Scientist: The target is the glycerol operon regulatory protein from an unclassified Streptomyces.

Target sequence: MAGNTREAGASVTSRALAILGAFDMAHQHLSLSDIARRTGLPLATAHRILAELVAWRALERGPDGRYRVGLRLWELGTLSVTRTRLRESALPYLQMLYEVTRTDVHLAVPDGSDVVYIEHLGSRRTGGPPGVVGMRVPLERSAAGLVLLAHGGGPDAPGPRPRLAEIRRRRCAVLADAVRPGMCSVAVPVTRGDGTAVAAVGLSVAAFPDAKGCLPVLLAAAGRIRQSFARTPAEESTGRAVFAVAGA

Starting binder sequence: MKISDEDVKAFESKKSIKEFIKAYIKNNPDFDESFDDIIGILDSGDDLKDALGWLLFFELIDEGLSPSEIKKDKRFKKVAKKLKKILKKEK

Here is the predicted structure of the unmutated complex.
Amino acid sequence: MAGNTREAGASVTSRALAILGAFDMAHQHLSLSDIARRTGLPLATAHRILAELVAWRALERGPDGRYRVGLRLWELGTLSVTRTRLRESALPYLQMLYEVTRTDVHLAVPDGSDVVYIEHLGSRRTGGPPGVVGMRVPLERSAAGLVLLAHGGGPDAPGPRPRLAEIRRRRCAVLADAVRPGMCSVAVPVTRGDGTAVAAVGLSVAAFPDAKGCLPVLLAAAGRIRQSFARTPAEESTGRAVFAVAGA
Amino acid sequence: MKISDEDVKAFESKKSIKEFIKAYIKNNPDFDESFDDIIGILDSGDDLKDALGWLLFFELIDEGLSPSEIKKDKRFKKVAKKLKKILKKEK
């Protein structure tokens, strides 16, 4: 441990980040007491830092006195150009998948050893949980994650992976659904020209046999998403082109 | 991409759904490599017909048609009818 972590929340910056990190899909509205408990910060310390986060509009305090993620953080999130353009390229096809299949549709991207869901279409009629966008699941614990691993979208484990080779051959993975308990998920990759997956598109289905029936529409949608995303300016078609354009 | 008279002629000369899809992709170079993968992954004529139907469906979405307009579109109906005819021959 470095000296700046001699105690939890050693720096004001570290403590502010810890407060922001207390929020997730399951904890979208938190009281001062909830935040102090989840961060391990003293109430007075948490209160002072919350006041600054609210003043900057990183957090907002609602009528019930609870805190929630504020508009300023949403604004900063939209500056994630690659993710925003991917979502926009995918959305018409995700909407059509949802209309046709009448089940939850997911768009997921890799981030380290996890997937992050960046789009979700579902309703209370489909039984989907709220707050799926922003949800994080280990790569090996989701169909989307397995597809991303198989197609170079995450860190590789050492040695041969016959499971991943089979997923590459089939261009799909099926696993218990990380989003909807008691359901299965089927996912296919959205790839670049070199075959590397930039995202995974998935559906929730009631049982494993139902997953096979969804494959034609899912593969067609993923192909269209790839085509639509590839038409975006050069920085979108190659993740590193953004840096090259900045250097020119 | 559009369904043209040339696409219909190419469709009429093909003996299988796989041959039709390959010819269609070749004549429409805007299709990417993932459509070739669809042919390699799906192993039944019904699944391939469905995949082609969805590819054409999404093409018309790109042209700005709604799902209800697509279901009534003469180009979509003509191709769908021909695919059913080819599938009956393969059985």
């Amino acid at each position: 441990m470095a000296g700046n972590t001699r105690e939890a929340g050693a720096s004001v910056t570290s403590r502010a980040l810890a407060i922001l990190g207390a929020f997730d899909m399951a904890h979208q509205h938190l009281s001062l007491s909830d935040i102090a408990r989840r961060t391990g910060l003293p109430l007075a310390t948490a209160h002072r830092i919350l006041a600054e986060l609210v003043a900057w509009r990183a957090l907002e305090r609602g009528p019930d006195g609870r805190y929630r993620v504020g508009l300023r953080l949403w604004e900063l999130g939209t500056l994630s150009v690659t993710r925003t353009r991917l979502r926009e390229s995918a959305l018409p096809y995700l909407q059509m998948l949802y209309e046709v299949t009448r089940t939850d549709v997911h768009l997921a991207v890799p981030d380290g050893s996890d997937v992050v869901y960046i789009e979700h279409l579902g309703s209370r009629r489909t039984g989907g949980p709220p707050g799926v966008v922003g949800m994080r699941v280990p790569l090996e614990r989701s169909a989307a994650g397995l597809v991303l691993l198989a197609h170079g979208g995450g860190p590789d484990a050492p040695g041969p992976r016959p499971r991943l080779a089979e997923i590459r051959r089939r261009r799909c993975a099926v696993l218990a659904d990380a989003v909807r308990p008691g359901m299965c998920s089927v996912a296919v990759p959205v790839t670049r020209g070199d075959g590397t997956a930039v995202a995974a598109v998935g559906l929730s289905v009631a049982a494993f046999p139902d997953a096979k029936g969804c494959l034609p529409v899912l593969l067609a949608a993923a192909g269209r998403i790839r085509q639509s995303f590839a038409r975006t300016p050069a920085e979108e078609s190659t993740g590193r082109a953004v840096f090259a354009v900045a250097g020119a | 991409m559009k369904i043209s008279d040339e696409d219909v002629k190419a469709f009429e000369s093909k003996k299988s759904i796989k041959e039709f899809i390959k010819a269609y992709i070749k004549n429409n170079p805007d299709f990417d490599e993932s459509f070739d993968d669809i042919i390699g992954i799906l192993d039944s004529g019904d699944d391939l017909k469905d995949a082609l139907g969805w590819l054409l469906f999404f093409e018309l979405i790109d042209e700005g048609l709604s799902p209800s307009e697509i279901k009534k579109d003469k180009r979509f109906k003509k191709v769908a009818k021909k695919l059913k005819k080819i599938l009956k021959k393969e059985k």

Colleague: All the structures and binding effects we discuss are computed predictions, not measurements.

Scientist: What happens with alanine in place of the binder's Ile41, in helix 3, and aspartate in place of Glu59, in helix 4?

Colleague: The pair is predicted to boost binding greatly, and this becomes the working design. The starting binder has no reliable placement on the target. Now Asp59 forms a salt bridge with target Arg224, while Ala41 sits lightly against target Arg169, Arg170, Arg171 and Leu219. Shorter side chains may let the helices approach, but neither mutation can take sole credit.

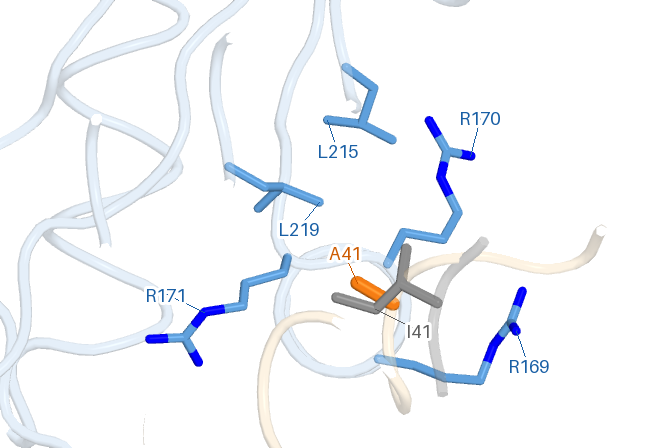
Alanine in place of Ile41 near target Arg169, Arg170, Arg171, Leu215 and Leu219, with the old side chain gray, the new one orange and target residues blue. Only one of the repeated predictions is pictured each time, with dashes for its possible hydrogen bonds; the discussion ignores those that don't recur across predictions.

Scientist: Take methionine in place of Ile38 and tyrosine in place of Gly40 in helix 3, with phenylalanine in place of Trp54 and glutamate in place of Asp59 in helix 4.

Colleague: That variant is predicted to diminish binding sharply, with no dependable pose left. In the working design, Ile38 rests on target Leu219, Gly40 grazes target Arg169, Trp54 covers target Val100 and Val217, and Asp59 holds its salt bridge. Any of the mutations could be responsible.

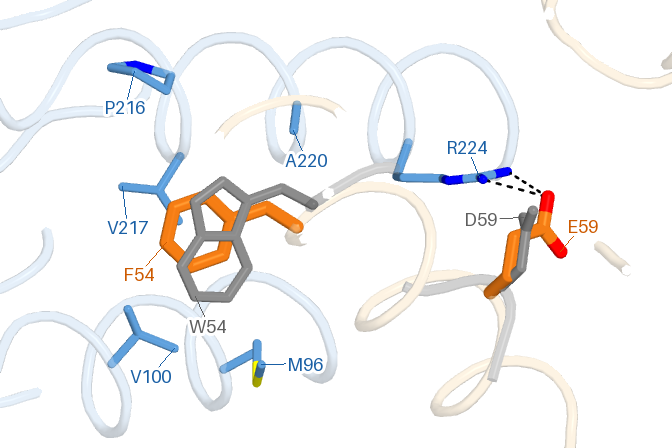
Phenylalanine in place of Trp54 and glutamate in place of Asp59, with target Val100, Val217 and Arg224.

Scientist: And phenylalanine in place of Ala51, in helix 4?

Colleague: It is predicted to boost binding, and we keep it. Alanine reaches only target Pro216, whereas the ring spreads across Pro216, Leu219 and Ala220. Binder Trp54 also gains contact with Pro216, and binder Ala41 settles against target Arg170. The ring probably fills a nonpolar space that alanine leaves open.

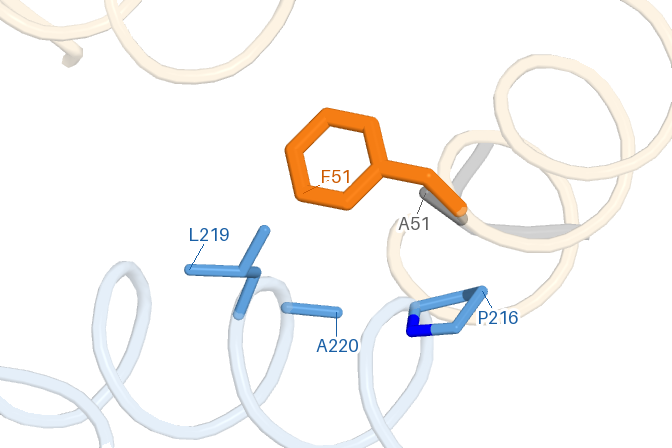
Phenylalanine in place of Ala51, with target Pro216, Leu219 and Ala220.

Scientist: What about alanine in place of Ser34, in helix 3, with valine in place of Trp54?

Colleague: Together they are predicted to diminish binding. Ala34 leans on target Arg171, which serine only skims, but Val54 misses target Pro216, keeping just Val100 and Val217. The binder shifts, so its Asp30 gains a salt bridge with target Arg226 while its Tyr24 loses a hydrogen bond to target Arg224. Losing the broad tryptophan ring is a plausible cause, though this variant does not isolate it.

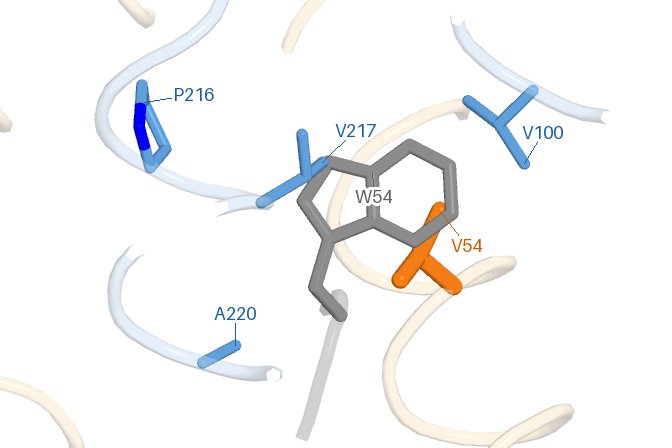
Valine in place of Trp54, with target Val100, Pro216, Val217 and Ala220.

Scientist: How does valine in place of Phe58, in helix 4, fare?

Colleague: It is predicted to diminish binding severely, and the binder no longer settles convincingly. Phe58 nestles among target Tyr93, Met96, Val217, Ala220, Ala221 and Arg224, bridging two helices. Valine is also hydrophobic, but presumably too short to span them.

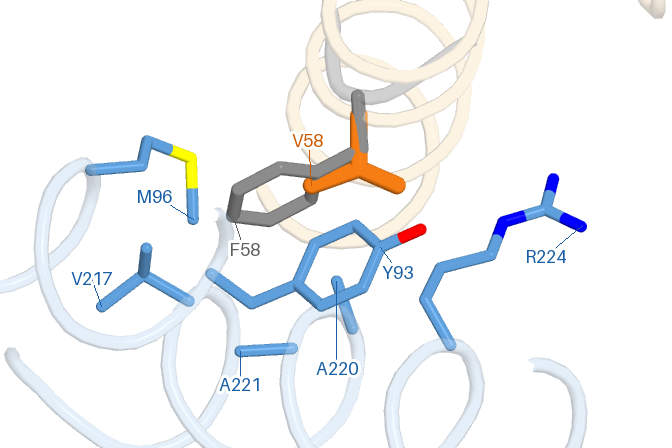
Valine in place of Phe58, with target Tyr93, Met96, Val217, Ala220, Ala221 and Arg224.

Scientist: Suppose helix 3 gets glutamate in place of both Asp32 and Ala41.

Colleague: That is predicted to diminish binding by a wide margin. Asp32 has a salt bridge with target Arg226, which Glu32 trades for a hydrogen bond to target Thr191 and contact with Gly193. Ala41 fits against target Arg170 and Arg171, but Glu41 only brushes Arg169 and Arg170. Binder Asp62 also stops pressing on target Tyr93. Opposite charges nearby seem insufficient without the right geometry.

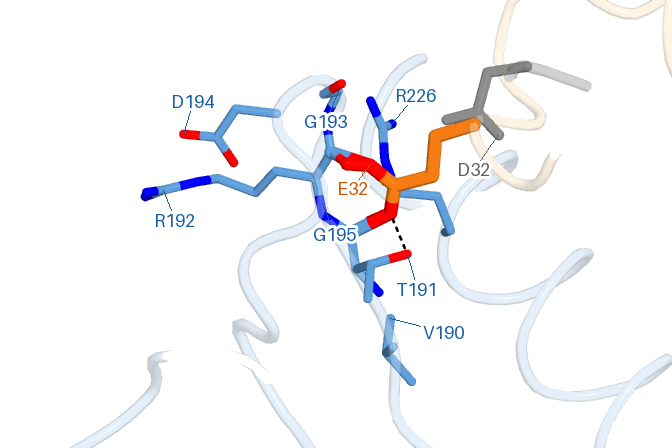
Glutamate in place of Asp32, with target Thr191, Gly193 and Arg226.

Scientist: What does phenylalanine in place of Asp62, in helix 4, do?

Colleague: This mutation is predicted to diminish binding greatly. Aspartate lies against target Tyr93, hydrogen-bonds to it and forms a salt bridge with target Arg224. Phenylalanine can make neither polar bond and scarcely reaches Tyr93. Binder Leu55 picks up contact with Arg224, apparently a poor substitute.

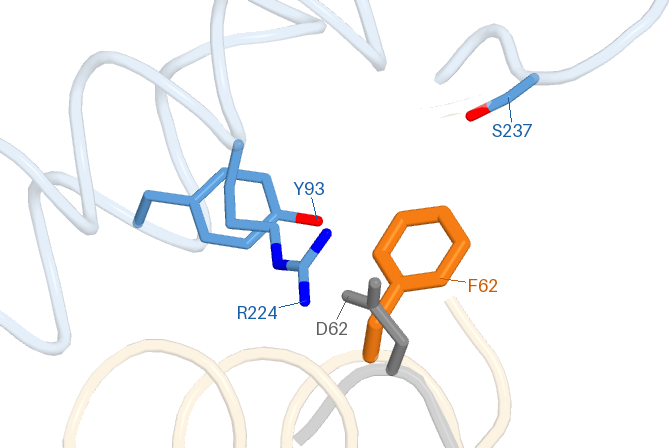
Phenylalanine in place of Asp62, with target Tyr93 and Arg224.

Scientist: And proline in place of Asp30, in helix 3, with asparagine in place of Phe58?

Colleague: The variant is predicted to diminish binding drastically, leaving its placement uncertain. Asp30 has only glancing contact with target Arg226 and Gln227, although proline could disturb its helix. Asparagine puts a small polar group in the largely nonpolar site that Phe58 fills. That fits the valine result, but I cannot separate the two effects.

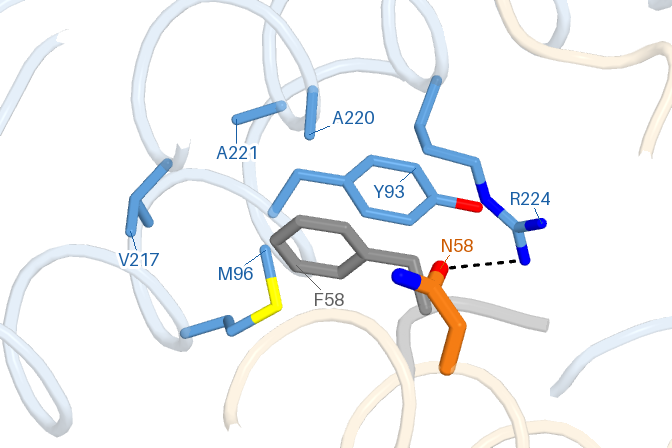
Asparagine in place of Phe58, with target Tyr93, Met96, Val217, Ala220, Ala221 and Arg224.

Scientist: How about leucine in place of Asn28, in the loop before helix 3?

Colleague: Leucine is predicted to diminish binding. Asparagine lightly touches target Arg224 and Gln227, while leucine just reaches Gln227, and binder Tyr24 loses its hydrogen bond to Arg224. This polar edge may be ill suited to a side chain that cannot hydrogen-bond.

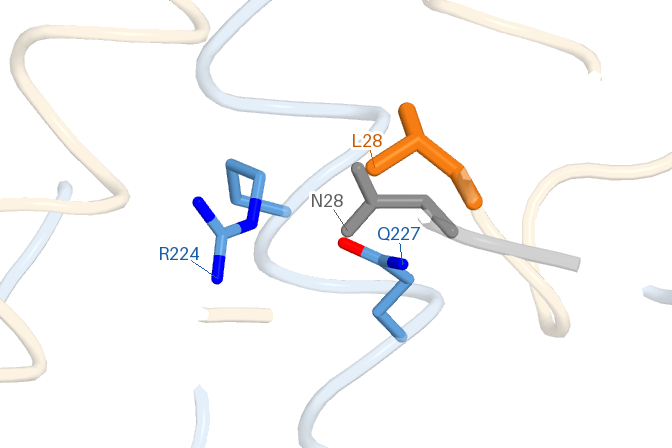
Leucine in place of Asn28, with target Arg224 and Gln227.

Scientist: What comes of tyrosine in place of Leu55, in helix 4?

Colleague: It is predicted to diminish binding. Leucine simply rests on target Ala220. Tyrosine adds contact with target Gly223 and Arg224, and hydrogen bonds involving Arg224 and Gln227. However, binder Ala41 loses target Arg170, and binder Trp54 loses target Pro216. The larger ring may lever the binder away there, so local gains need not help the whole interface.

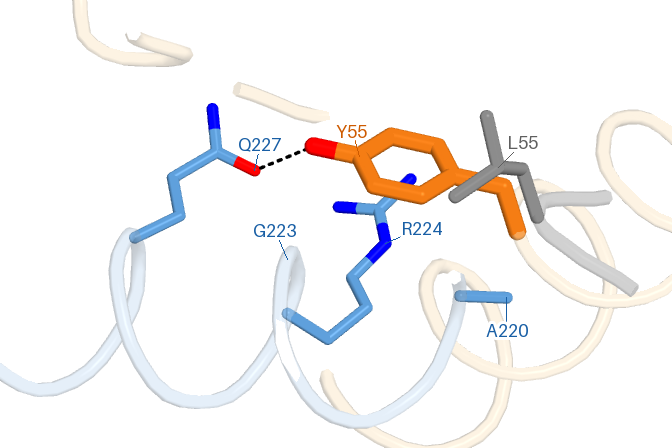
Tyrosine in place of Leu55, with target Ala220, Gly223, Arg224 and Gln227.

Scientist: Consider aspartate in place of Glu33, tyrosine in place of Ser34 and valine in place of Ile38 in helix 3, plus glutamate in place of Ser68 in helix 5.

Colleague: This set is predicted to boost binding and becomes the working design. Where serine skims target Arg171 and Thr191, Tyr34 lies across target Leu219, Gly223 and Arg226 and hydrogen-bonds to the backbone of Leu219 and Gly223. Glycine's lack of a side chain likely gives the ring room. Val38 keeps Leu219 but gives up Arg171, position 33 stays peripheral, and position 68 makes no lasting contact. Tyrosine is the likeliest contributor, though it is not tested alone.

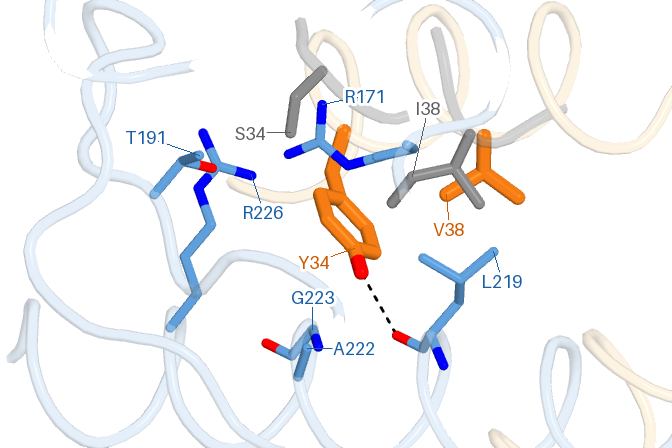
Tyrosine in place of Ser34 and valine in place of Ile38, with target Arg171, Leu219, Gly223 and Arg226.

Scientist: What about glutamate in place of both Asp43, in the loop after helix 3, and Asp47, in helix 4?

Colleague: Predicted binding is essentially unchanged, so the working design stays. Unlike aspartate, Glu43 reaches target Arg170 and Lys212 to form salt bridges, while position 47 touches target Pro216 either way. Exposed salt bridges may earn little because water already satisfies those charges.

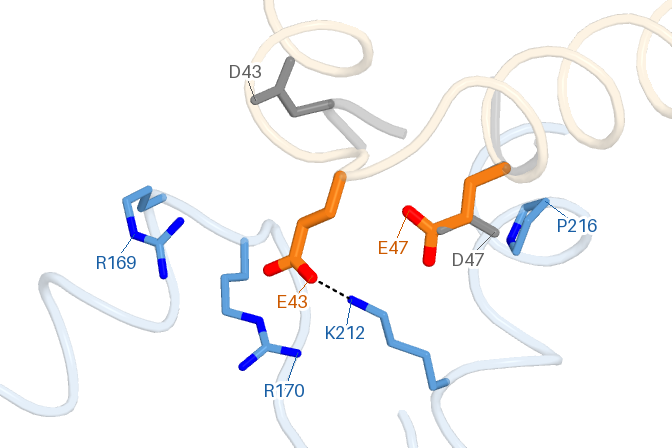
Glutamate in place of Asp43 and Asp47, with target Arg170, Lys212 and Pro216.

Scientist: And glutamine in place of Asp7, in helix 1?

Colleague: It is predicted to leave binding about the same, and we do not keep it. Neither residue has sustained contact with the target, so removing the charge probably matters little.

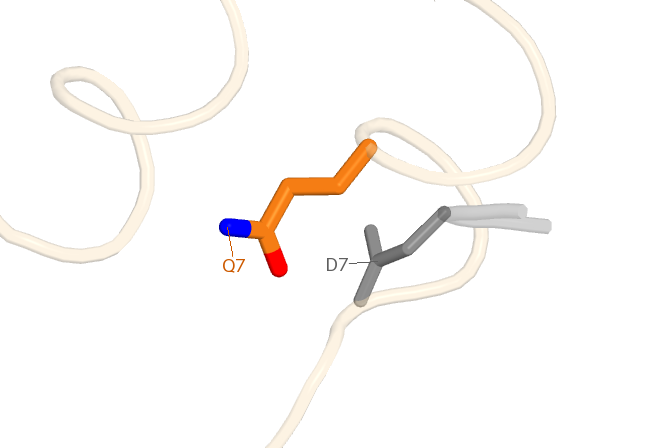
Glutamine in place of Asp7, with no target residue close enough to draw.

Scientist: Take glutamate in place of Tyr34, glutamate in place of both Asp50 and Asp59 in helix 4, and alanine in place of Pro67 in helix 5.

Colleague: These mutations are predicted to diminish binding heavily. Glu34 forms salt bridges with target Arg171 and Arg226 and a hydrogen bond to Thr191, but abandons tyrosine's hold on Leu219 and Gly223. Ala67 only grazes target Met96, where proline sits snugly. Glu50 still touches target Pro216, and Glu59 still pairs with target Arg224. I suspect the lost packing outweighs the new charge pairs, without being able to blame one mutation.

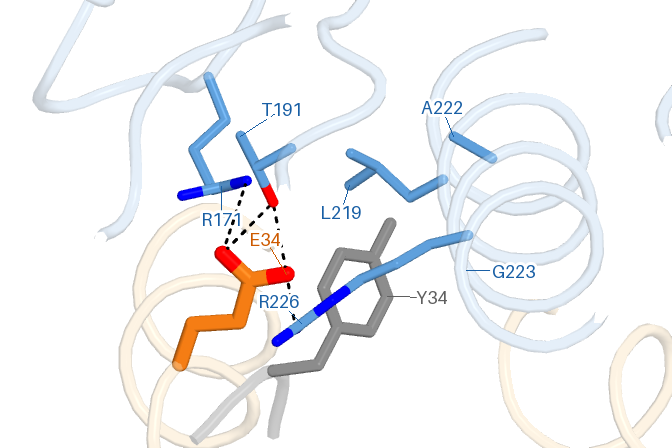
Glutamate in place of Tyr34, with target Arg171, Thr191, Leu219, Gly223 and Arg226.

Scientist: What if helix 3 has leucine in place of Phe31 and histidine in place of Tyr34, and helix 4 has phenylalanine in place of Asp47 and isoleucine in place of Phe58?

Colleague: That is predicted to diminish binding steeply, and no trustworthy pose emerges. Phe31 normally covers target Gly223, Arg224 and Gln227, and Asp47 touches target Pro216. Shrinking Phe31, Tyr34 and Phe58 together probably removes too much packing, though their shares are unknown.

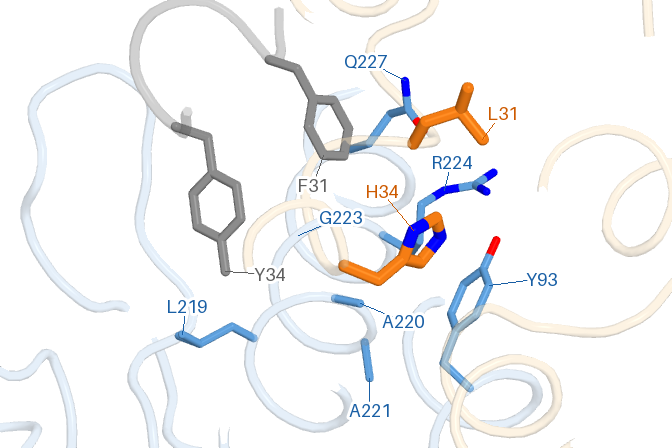
Histidine in place of Tyr34 and leucine in place of Phe31, laid onto the earlier design's pose, with target Leu219, Gly223, Arg224 and Gln227.

Scientist: How does isoleucine in place of Trp54 do?

Colleague: By itself it is predicted to diminish binding greatly, with no settled placement. Tryptophan spans target Val100, Pro216 and Val217, a patch that a compact, branched side chain probably covers poorly. The contacts do not explain why the earlier variant with valine here keeps a pose.

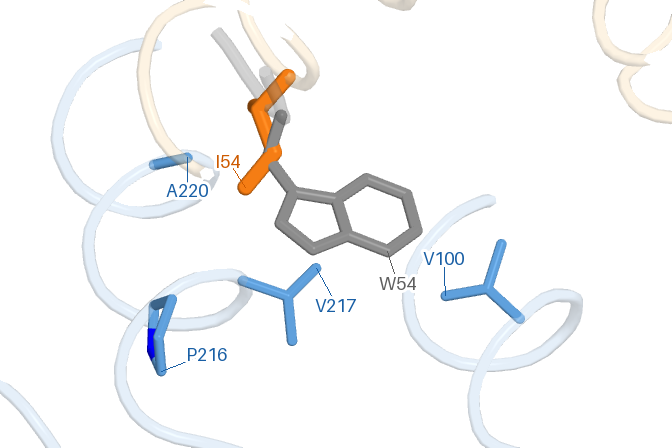
Isoleucine in place of Trp54, laid onto the earlier design's pose, with target Val100, Pro216, Val217 and Ala220.

Scientist: And histidine in place of Asn28?

Colleague: Predicted binding hardly moves, and we retain asparagine. In the current working design Asn28 hydrogen-bonds to target Gln227, and histidine does likewise. Taken with the leucine result, this suggests that polarity matters here more than exact shape.

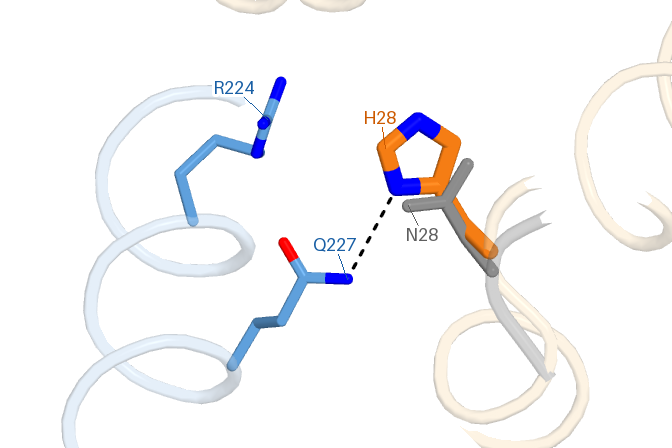
Histidine in place of Asn28, with target Arg224 and Gln227.

Scientist: Which design comes out best overall?

Colleague: The working design, carrying Asp33, Tyr34, Val38, Ala41, Phe51, Asp59 and Glu68. It has a confidently modelled interface and is predicted to bind far better than the start.

Final sequence: MKISDEDVKAFESKKSIKEFIKAYIKNNPDFDDYFDDVIGALDSGDDLKDFLGWLLFFDLIDEGLSPEEIKKDKRFKKVAKKLKKILKKEK

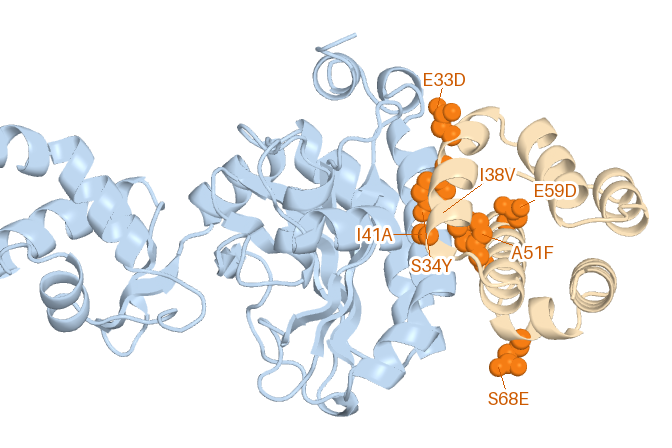
The whole final complex, with the target pale blue, the binder pale orange and side chains that differ from the start as orange spheres.

Scientist: So what does this target want from a binder?

Colleague: The predictions favor large aromatic side chains from helices 3 and 4 along the target helix running from Leu215 to Gln227. Binder Phe58 bridges to target Tyr93 and Met96, Trp54 covers target Val100, Pro216 and Val217, and Phe51 fills the space by target Leu219 and Ala220. Binder Phe31 and Tyr34 lie over target Gly223, though their individual importance is less certain.

Around that core, the predictions favor aspartate at binder position 62 for target Tyr93 and Arg224, and a hydrogen-bonding residue at 28 for target Gln227. Aspartate at 59 and a small residue at 41 also appear helpful, on evidence from combined mutations. They argue against shrinking 54 or 58, putting a bulky tyrosine at 55, making 28 or 62 hydrophobic, and trading close packing for exposed salt bridges.